The target is Replication protein A3 from Percomorphaceae.

Target sequence: MAGILDVPKPRITCSLLSQYISRPVCFVGRVEKVHPTGKTFTVADGEGKIATVELNDPLEEGLSGIVEVIGMVSNKGVLMASTYNLLREDKGIPFDLELYTEALKVIHDFPQHYPFEVAASG

Starting antibody Fv, numbered sequentially along each chain: VH: EVQLVQSGAEVKKPGESLKISCKGSGYTDTNYFDAWVRQMPGKGLEWMGMIFSDDLRTRYSPSFQGQVTISADKSITTAYLQWSSLKASDTAMYYCARMIIENDELSMYWGQGTLVTVSS VL: DIVMTQTPLSSPVTLGQPASISCRSSQSLDRPVGDTWLSWLQQRPGQPPRLLIYKVSDRASGVPDRFSGSGAGTDFTLKISRVEAEDVGVYYCMQLRLGRLTFGGGTKVEIK

Predicted complex (target, then binder):
Amino acid sequence: MAGILDVPKPRITCSLLSQYISRPVCFVGRVEKVHPTGKTFTVADGEGKIATVELNDPLEEGLSGIVEVIGMVSNKGVLMASTYNLLREDKGIPFDLELYTEALKVIHDFPQHYPFEVAASG
Amino acid sequence: EVQLVQSGAEVKKPGESLKISCKGSGYTDTNYFDAWVRQMPGKGLEWMGMIFSDDLRTRYSPSFQGQVTISADKSITTAYLQWSSLKASDTAMYYCARMIIENDELSMYWGQGTLVTVSS
Amino acid sequence: DIVMTQTPLSSPVTLGQPASISCRSSQSLDRPVGDTWLSWLQQRPGQPPRLLIYKVSDRASGVPDRFSGSGAGTDFTLKISRVEAEDVGVYYCMQLRLGRLTFGGGTKVEIK
Repeated sequence: MAGILDVPKPRITCSLLSQYISRPVCFVGRVEKVHPTGKTFTVADGEGKIATVELNDPLEEGLSGIVEVIGMVSNKGVLMASTYNLLREDKGIPFDLELYTEALKVIHDFPQHYPFEVAASG
Repeated sequence: EVQLVQSGAEVKKPGESLKISCKGSGYTDTNYFDAWVRQMPGKGLEWMGMIFSDDLRTRYSPSFQGQVTISADKSITTAYLQWSSLKASDTAMYYCARMIIENDELSMYWGQGTLVTVSS
Repeated sequence: DIVMTQTPLSSPVTLGQPASISCRSSQSLDRPVGDTWLSWLQQRPGQPPRLLIYKVSDRASGVPDRFSGSGAGTDFTLKISRVEAEDVGVYYCMQLRLGRLTFGGGTKVEIK
């Protein structure tokens, strides 16, 4: 009976990482640095705060741009990725990471008016 | 202080197997990755492959893929390089290099080298 | 595959004079984001290599300030401002990228 009551993975920003320890999350950010081993990379949210992403399978090619990371938050606040997706920007309409981050803050500050968590497939 | 000690020099015949080792000491619990590097007599450095300490995954240079096996025993901080069947052309100095990257800084430690001589 | 070519192959230098070693890659080492992990190693006669410079220009711990690195794209340079007797050896450029290493062919520095 898997999938009948899929619980959405909450979309979070860096300021919420400590509240989501050991929980599955979805994090969207801009790739800032790729570790030379390819095992980790860092991402910035729309406020410019940095989180570290750790991969199960090291990168085989370089990575840049906006990514959506689905994974678990470790005890040290590292995003332990199950998967990630490079977000493609629409022609002429770049992804507005700052606006995305502001929207998430509203959703998290007023849960009674937004009784859902933004979900990602995963 | 991190120190790497490699197993001693080897004199072998073609067709024999061999496993050489690289043991670290003075270590903390920091993740590292080890590279094996060949230096043929009078020649430069050649990367053979690498192993990550945390998950023991390997990456091989295309020239050495299928020619050697890289492994490790994390409990004793030791990496290994292994041939199932040596050739005379395997005569060379073999180095291990342990790399640690923390806070965007590279620390690199080299073993003293293991001379392998393969002759009939 | 990226090929790294060093020049000169041999650099005889008068004691106390500068030396300059070049490393050229077959493709740009620039990254869209993050650092270029281009390094320089020194191998003295009869010794294993040791790290001098990483990330193009950062000196490893304990490396004298007479060693400096620079470059971008396909062209990288190691400079020794005043060569000393202990600087004799072979110098290699090295790239670390996504868990793979690539070495240049080496440049021998010797006192004339």

All structures and outcomes here come from computation, not experiment.

## Variant 1

Do heavy Phe33Val and heavy Asp104Gly make the antibody bind the target better?

Prediction: No, it binds far worse. In the starting design, our first baseline, heavy Phe33 rests against target Thr37, and heavy Asp104 forms a salt bridge with target Lys33. The variant cannot be placed reliably on the target, and this pair alone does not show which replacement is responsible.

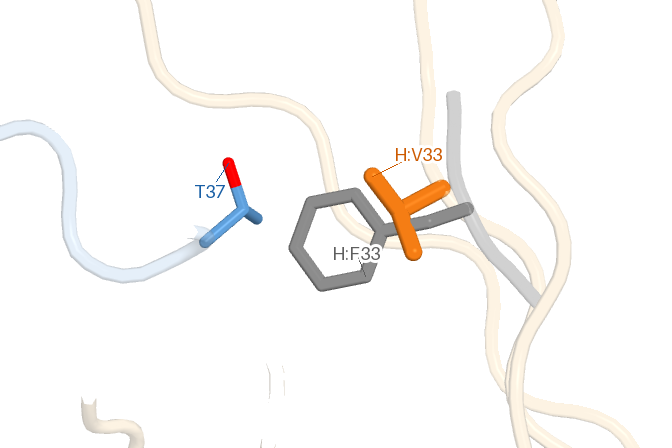
Heavy Phe33Val beside target Thr37, with the old side chain gray, the new one orange and the target blue. The close-ups each come from a single predicted structure, whose polar contacts are dashed; a bond that most other predictions lack is treated as absent in the text.

## Variant 2

Do heavy Asp55Asn and light Arg31Lys disrupt association with the target?

Prediction: No, association is promoted, and both join the baseline. Heavy Asp55 gives up its salt bridge to target Lys39, while the neutral Asn only grazes target Lys39 and Asn56. Light position 31 makes no steady contact either way, and light Asp35 loses its salt bridge to target Lys33. These contacts do not explain the gain.

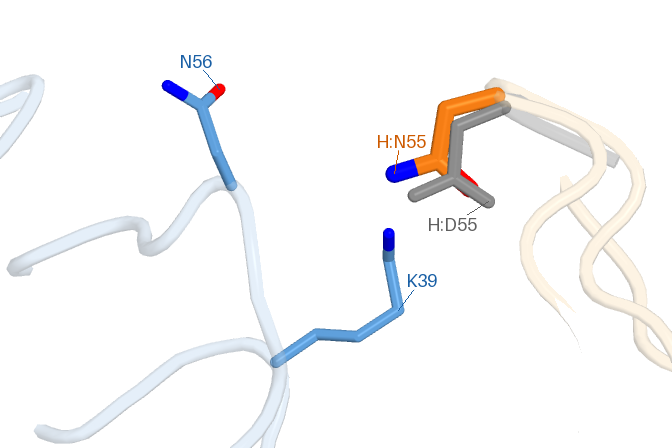
Heavy Asp55Asn with target Lys39 and Asn56.

## Variant 3

Does light Gly99Tyr help, hurt or make no difference?

Prediction: It hurts badly, so Gly stays. The backbone of light Gly99, in CDR-L3, hydrogen-bonds to the backbone of target Pro36 and Thr37. With Tyr, no dependable complex emerges. Such a close approach probably leaves little room for an aromatic ring.

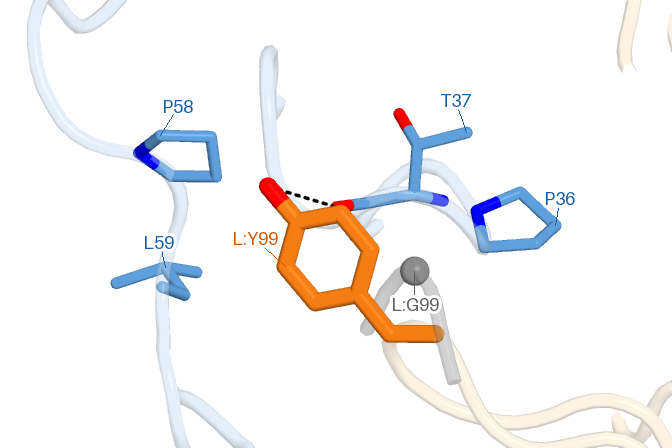
Light Gly99Tyr with target Pro36, Thr37, Pro58 and Leu59.

## Variant 4

What does light Leu98Ser mean for binding?

Prediction: Decline, and a steep one, so Leu stays. Light Leu98 makes a backbone hydrogen bond with target Pro36 and lies against target Glu61. The Ser variant has no clear binding position. Ser has the same backbone groups, which suggests that the side chain matters here too.

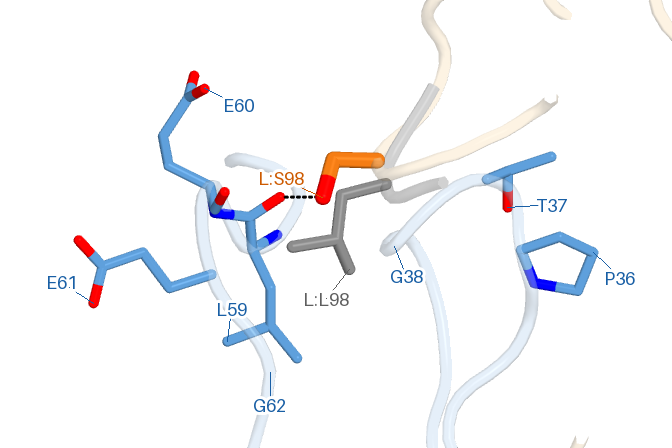
Light Leu98Ser with target Pro36, Leu59 and Glu61.

## Variant 5

Does heavy Ile101His improve binding?

Prediction: No, it binds worse, and the baseline stands. Heavy Ile101, in CDR-H3, nestles against target His35 and Pro36. The new His hydrogen-bonds to target His35 and still touches it, but loses Pro36. Elsewhere, heavy Arg59 settles against target Glu60 and light Asp35 regains its salt bridge. The nonpolar fit of Ile seems to be worth more than these additions.

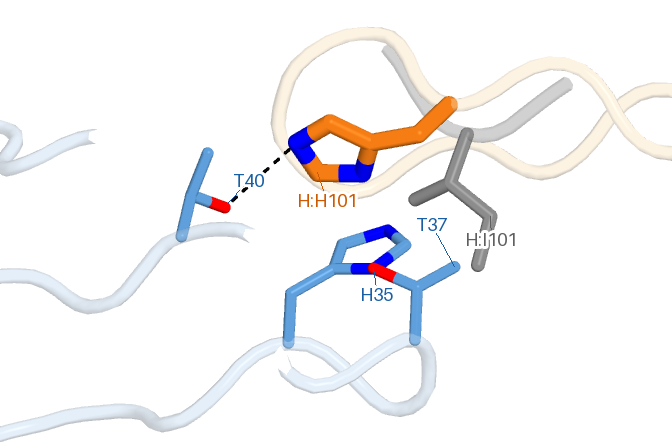
Heavy Ile101His with target His35, Thr37 and Thr40, the old binder overlaid on the new pose.

## Variant 6

Do heavy Phe52Trp and light Leu98Gly disrupt association?

Prediction: Yes, severely, and neither is kept. Heavy Phe52, in CDR-H2, touches target Thr37, Lys39 and Pro58, whereas the larger Trp misses Thr37. Light Gly98 keeps the backbone bond to target Pro36 but has no side chain to reach Glu61. Variant 4 casts suspicion on shrinking light Leu98, though either replacement could contribute.

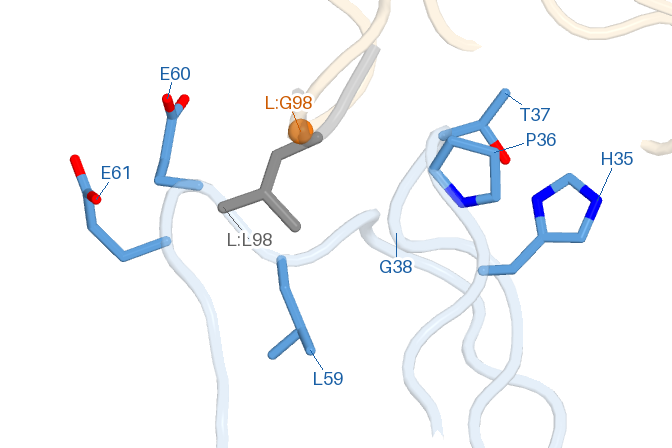
Light Leu98Gly with target Pro36, Glu60 and Glu61.

## Variant 7

Is heavy Phe33Val on its own helpful, harmful or neutral?

Prediction: Helpful, and it enters the baseline. Where Phe leans on target Thr37 from CDR-H1, Val only brushes it, but heavy Asn55 gains a hydrogen bond to target Lys39. The smaller side chain may let the neighboring loop settle better. This points to heavy Asp104Gly as the likely problem in variant 1, although the baseline has since changed.

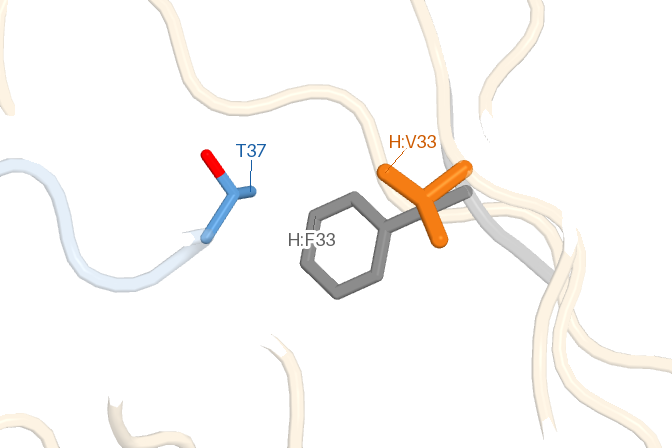
Heavy Phe33Val next to target Thr37.

## Variant 8

What verdict describes the binding effect of light Asp35Gly?

Prediction: None, or nearly none, so Asp stays. In this baseline, light Asp35 in CDR-L1 pairs with target Lys33. Gly makes no steady contact, while light Val33 picks up target Val34. That may compensate, or the salt bridge, which comes and goes between variants, may contribute little.

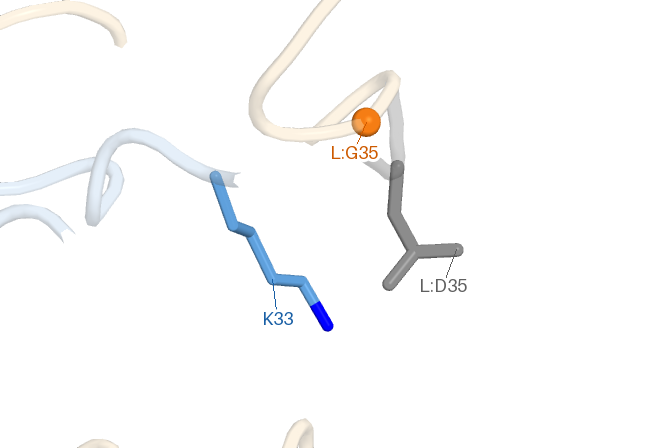
Light Asp35Gly with target Lys33.

## Variant 9

Do heavy Val33Phe and light Val33Pro make the antibody bind better?

Prediction: No, binding stays about the same, and neither is kept. Heavy Phe33 again leans on target Thr37. Light Pro33 trades contact with target Glu32 for a backbone hydrogen bond to Val34 and contact with Ser64. Light Pro32 also reaches target Val34 and Gly62, but heavy Ile101 loses target Pro36. Since the heavy replacement undoes an earlier gain, opposing effects may be cancelling.

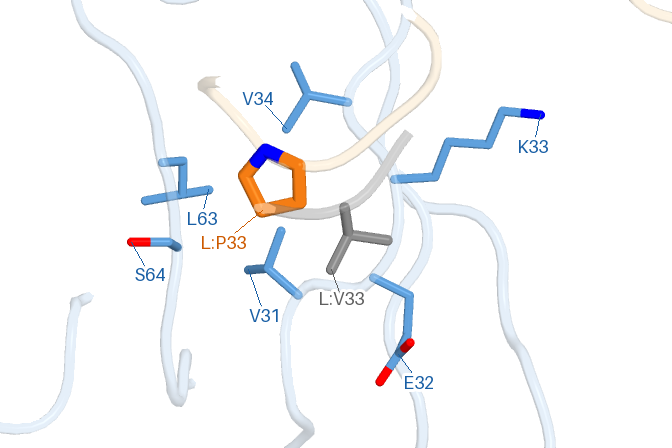
Light Val33Pro with target Glu32, Val34 and Ser64.

## Variant 10

Does heavy Ile101Asn disrupt association?

Prediction: Yes, severely, so Ile stays. With a small polar amide replacing the hydrocarbon that covers target His35 and Pro36, no reliable arrangement is found. Taken with the His result, this suggests that the patch prefers a nonpolar partner.

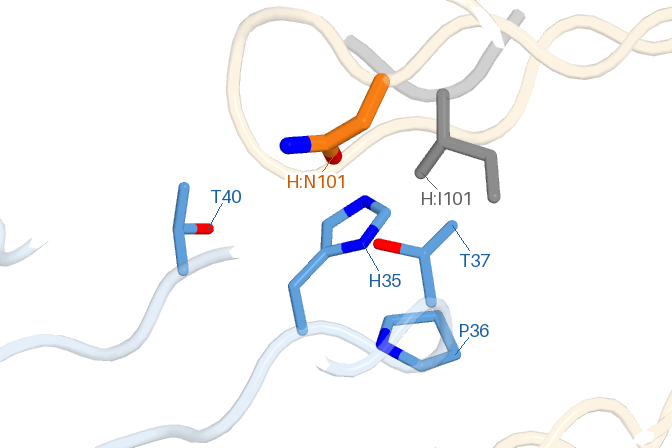
Heavy Ile101Asn with target His35, Pro36, Thr37 and Thr40.

## Variant 11

How does light Gly99Ser rate: helpful, harmful or neutral?

Prediction: Harmful, so Gly stays. Ser keeps the backbone bond to target Thr37 and adds a side-chain hydrogen bond to that residue's backbone. However, the bond to target Pro36 disappears, as does the one between heavy Asn55 and target Lys39. Even a small side chain appears to disturb this close fit, though less than Tyr does.

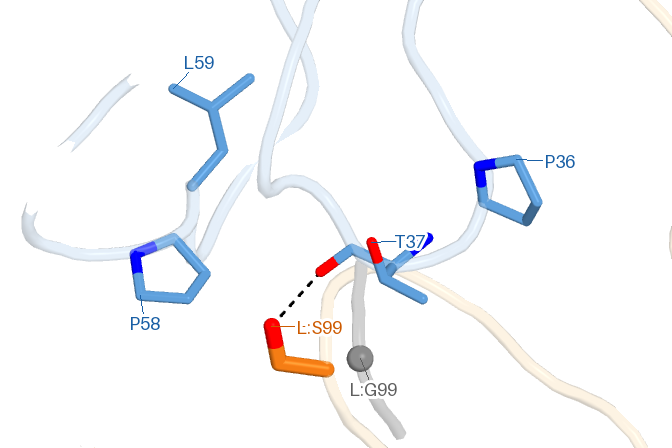
Light Gly99Ser with target Pro36, Thr37, Pro58 and Leu59.

## Variant 12

What do heavy Arg59Phe and light Leu96Asn mean for binding?

Prediction: Decline, by a wide margin, and neither is kept. Heavy Arg59 hydrogen-bonds to the backbone of target Pro58 and Leu59 and forms a salt bridge with Glu60. Light Leu96 sits against target Pro36. Phe cannot supply those polar bonds, and Asn is a less natural partner for a proline ring. Either could matter, but the variant yields no trustworthy complex to inspect.

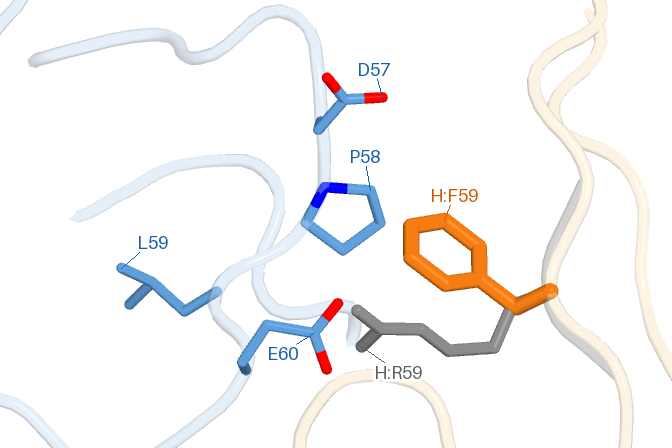
Heavy Arg59Phe with target Asp57, Pro58, Leu59 and Glu60, the variant overlaid on the earlier design's pose.

## Variant 13

Does light Leu98Asp strengthen binding?

Prediction: No, binding is about the same, so Leu stays. Asp keeps the backbone bond to target Pro36 and exchanges Leu's contacts with target Leu59 and Glu61 for a hydrogen bond to the Gly62 backbone. Heavy Arg57 also meets target Asn56, and light Lys31 bonds to the backbone of target Val34. Despite the Ser result, a polar residue seems acceptable here if new interactions offset the lost packing.

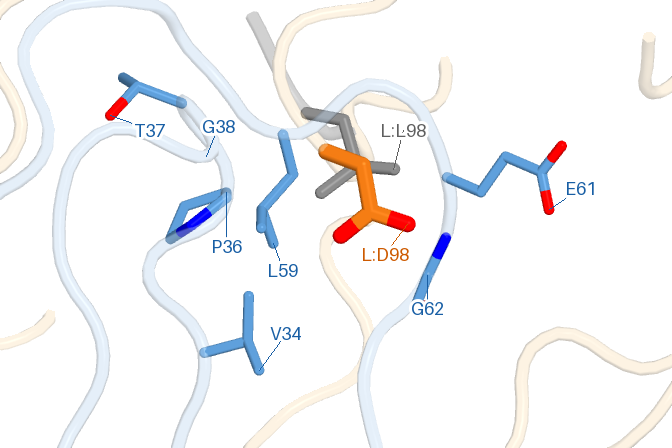
Light Leu98Asp with target Pro36, Leu59, Glu61 and Gly62.

## Variant 14

Do heavy Ile101His and light Trp37Val disrupt association?

Prediction: Yes, severely, and the baseline stands. Heavy Ile101 and light Trp37 both press against target Pro36, and without them the antibody finds no convincing position. His alone does less harm on an earlier baseline, so losing the broad Trp ring probably adds to the damage.

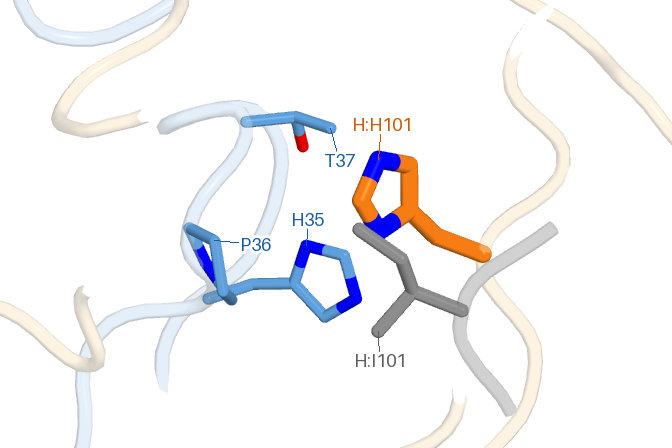
Heavy Ile101His with target His35, Pro36 and Thr37.

## Variant 15

Does light Val33Trp help, hurt or leave binding unchanged?

Prediction: It helps, and it joins the baseline. Light Val33 touches target Glu32. Trp instead lies against target Val34 and Gly62 and makes a backbone hydrogen bond with Val34, while light Leu98 loses target Leu59. Pro makes that backbone bond too, so the large ring may add useful packing, though Pro is never tested alone.

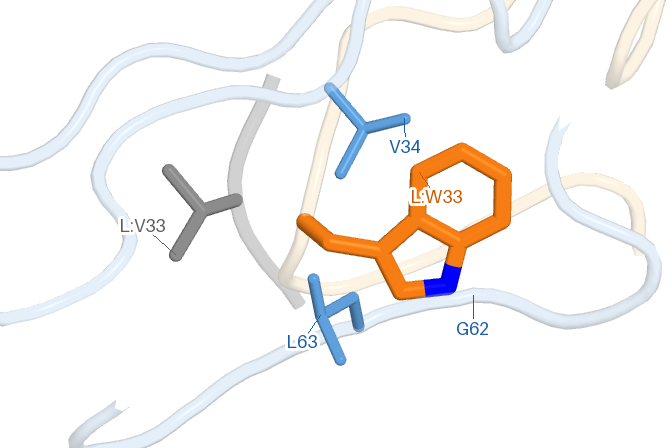
Light Val33Trp with target Val34, Gly62 and Leu63, the old binder overlaid on the new pose.

## What the target wants

The best design is variant 15, which carries heavy Phe33Val, heavy Asp55Asn, light Arg31Lys and light Val33Trp. It is predicted to bind far better than the start, with a confidently modelled interface.

Final sequence: VH: EVQLVQSGAEVKKPGESLKISCKGSGYTDTNYVDAWVRQMPGKGLEWMGMIFSDNLRTRYSPSFQGQVTISADKSITTAYLQWSSLKASDTAMYYCARMIIENDELSMYWGQGTLVTVSS VL: DIVMTQTPLSSPVTLGQPASISCRSSQSLDKPWGDTWLSWLQQRPGQPPRLLIYKVSDRASGVPDRFSGSGAGTDFTLKISRVEAEDVGVYYCMQLRLGRLTFGGGTKVEIK

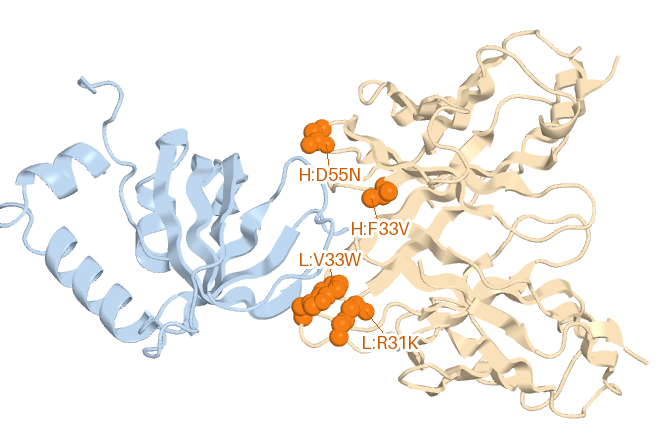
The final complex, with the target pale blue, the binder pale orange and side chains that differ from the start as orange spheres.

The predictions favor a nonpolar cradle for target Pro36, built from heavy Ile101, light Trp37 and light Leu96, although only Ile101 is tested alone. Beside it, CDR-L3 bonds to the target backbone. It does best with Gly at light 99 and a side chain at light 98 that reaches target Glu61 or Gly62, as Leu or Asp does.

Around this center, the favored design matches charges: heavy Asp104 with target Lys33, heavy Asp54 with target Lys39, heavy Arg57 with target Asp57, and heavy Arg59 with target Glu60. Heavy Phe52 adds an aromatic surface against target Lys39 and Pro58. The predictions also prefer small Val at heavy 33, large Trp at light 33, and heavy Asn55 together with light Lys31.

They argue against polar residues at heavy 101, side chains at light 99 and Ser at light 98. On evidence from paired replacements only, they also discourage removing heavy Asp104 or heavy Arg59.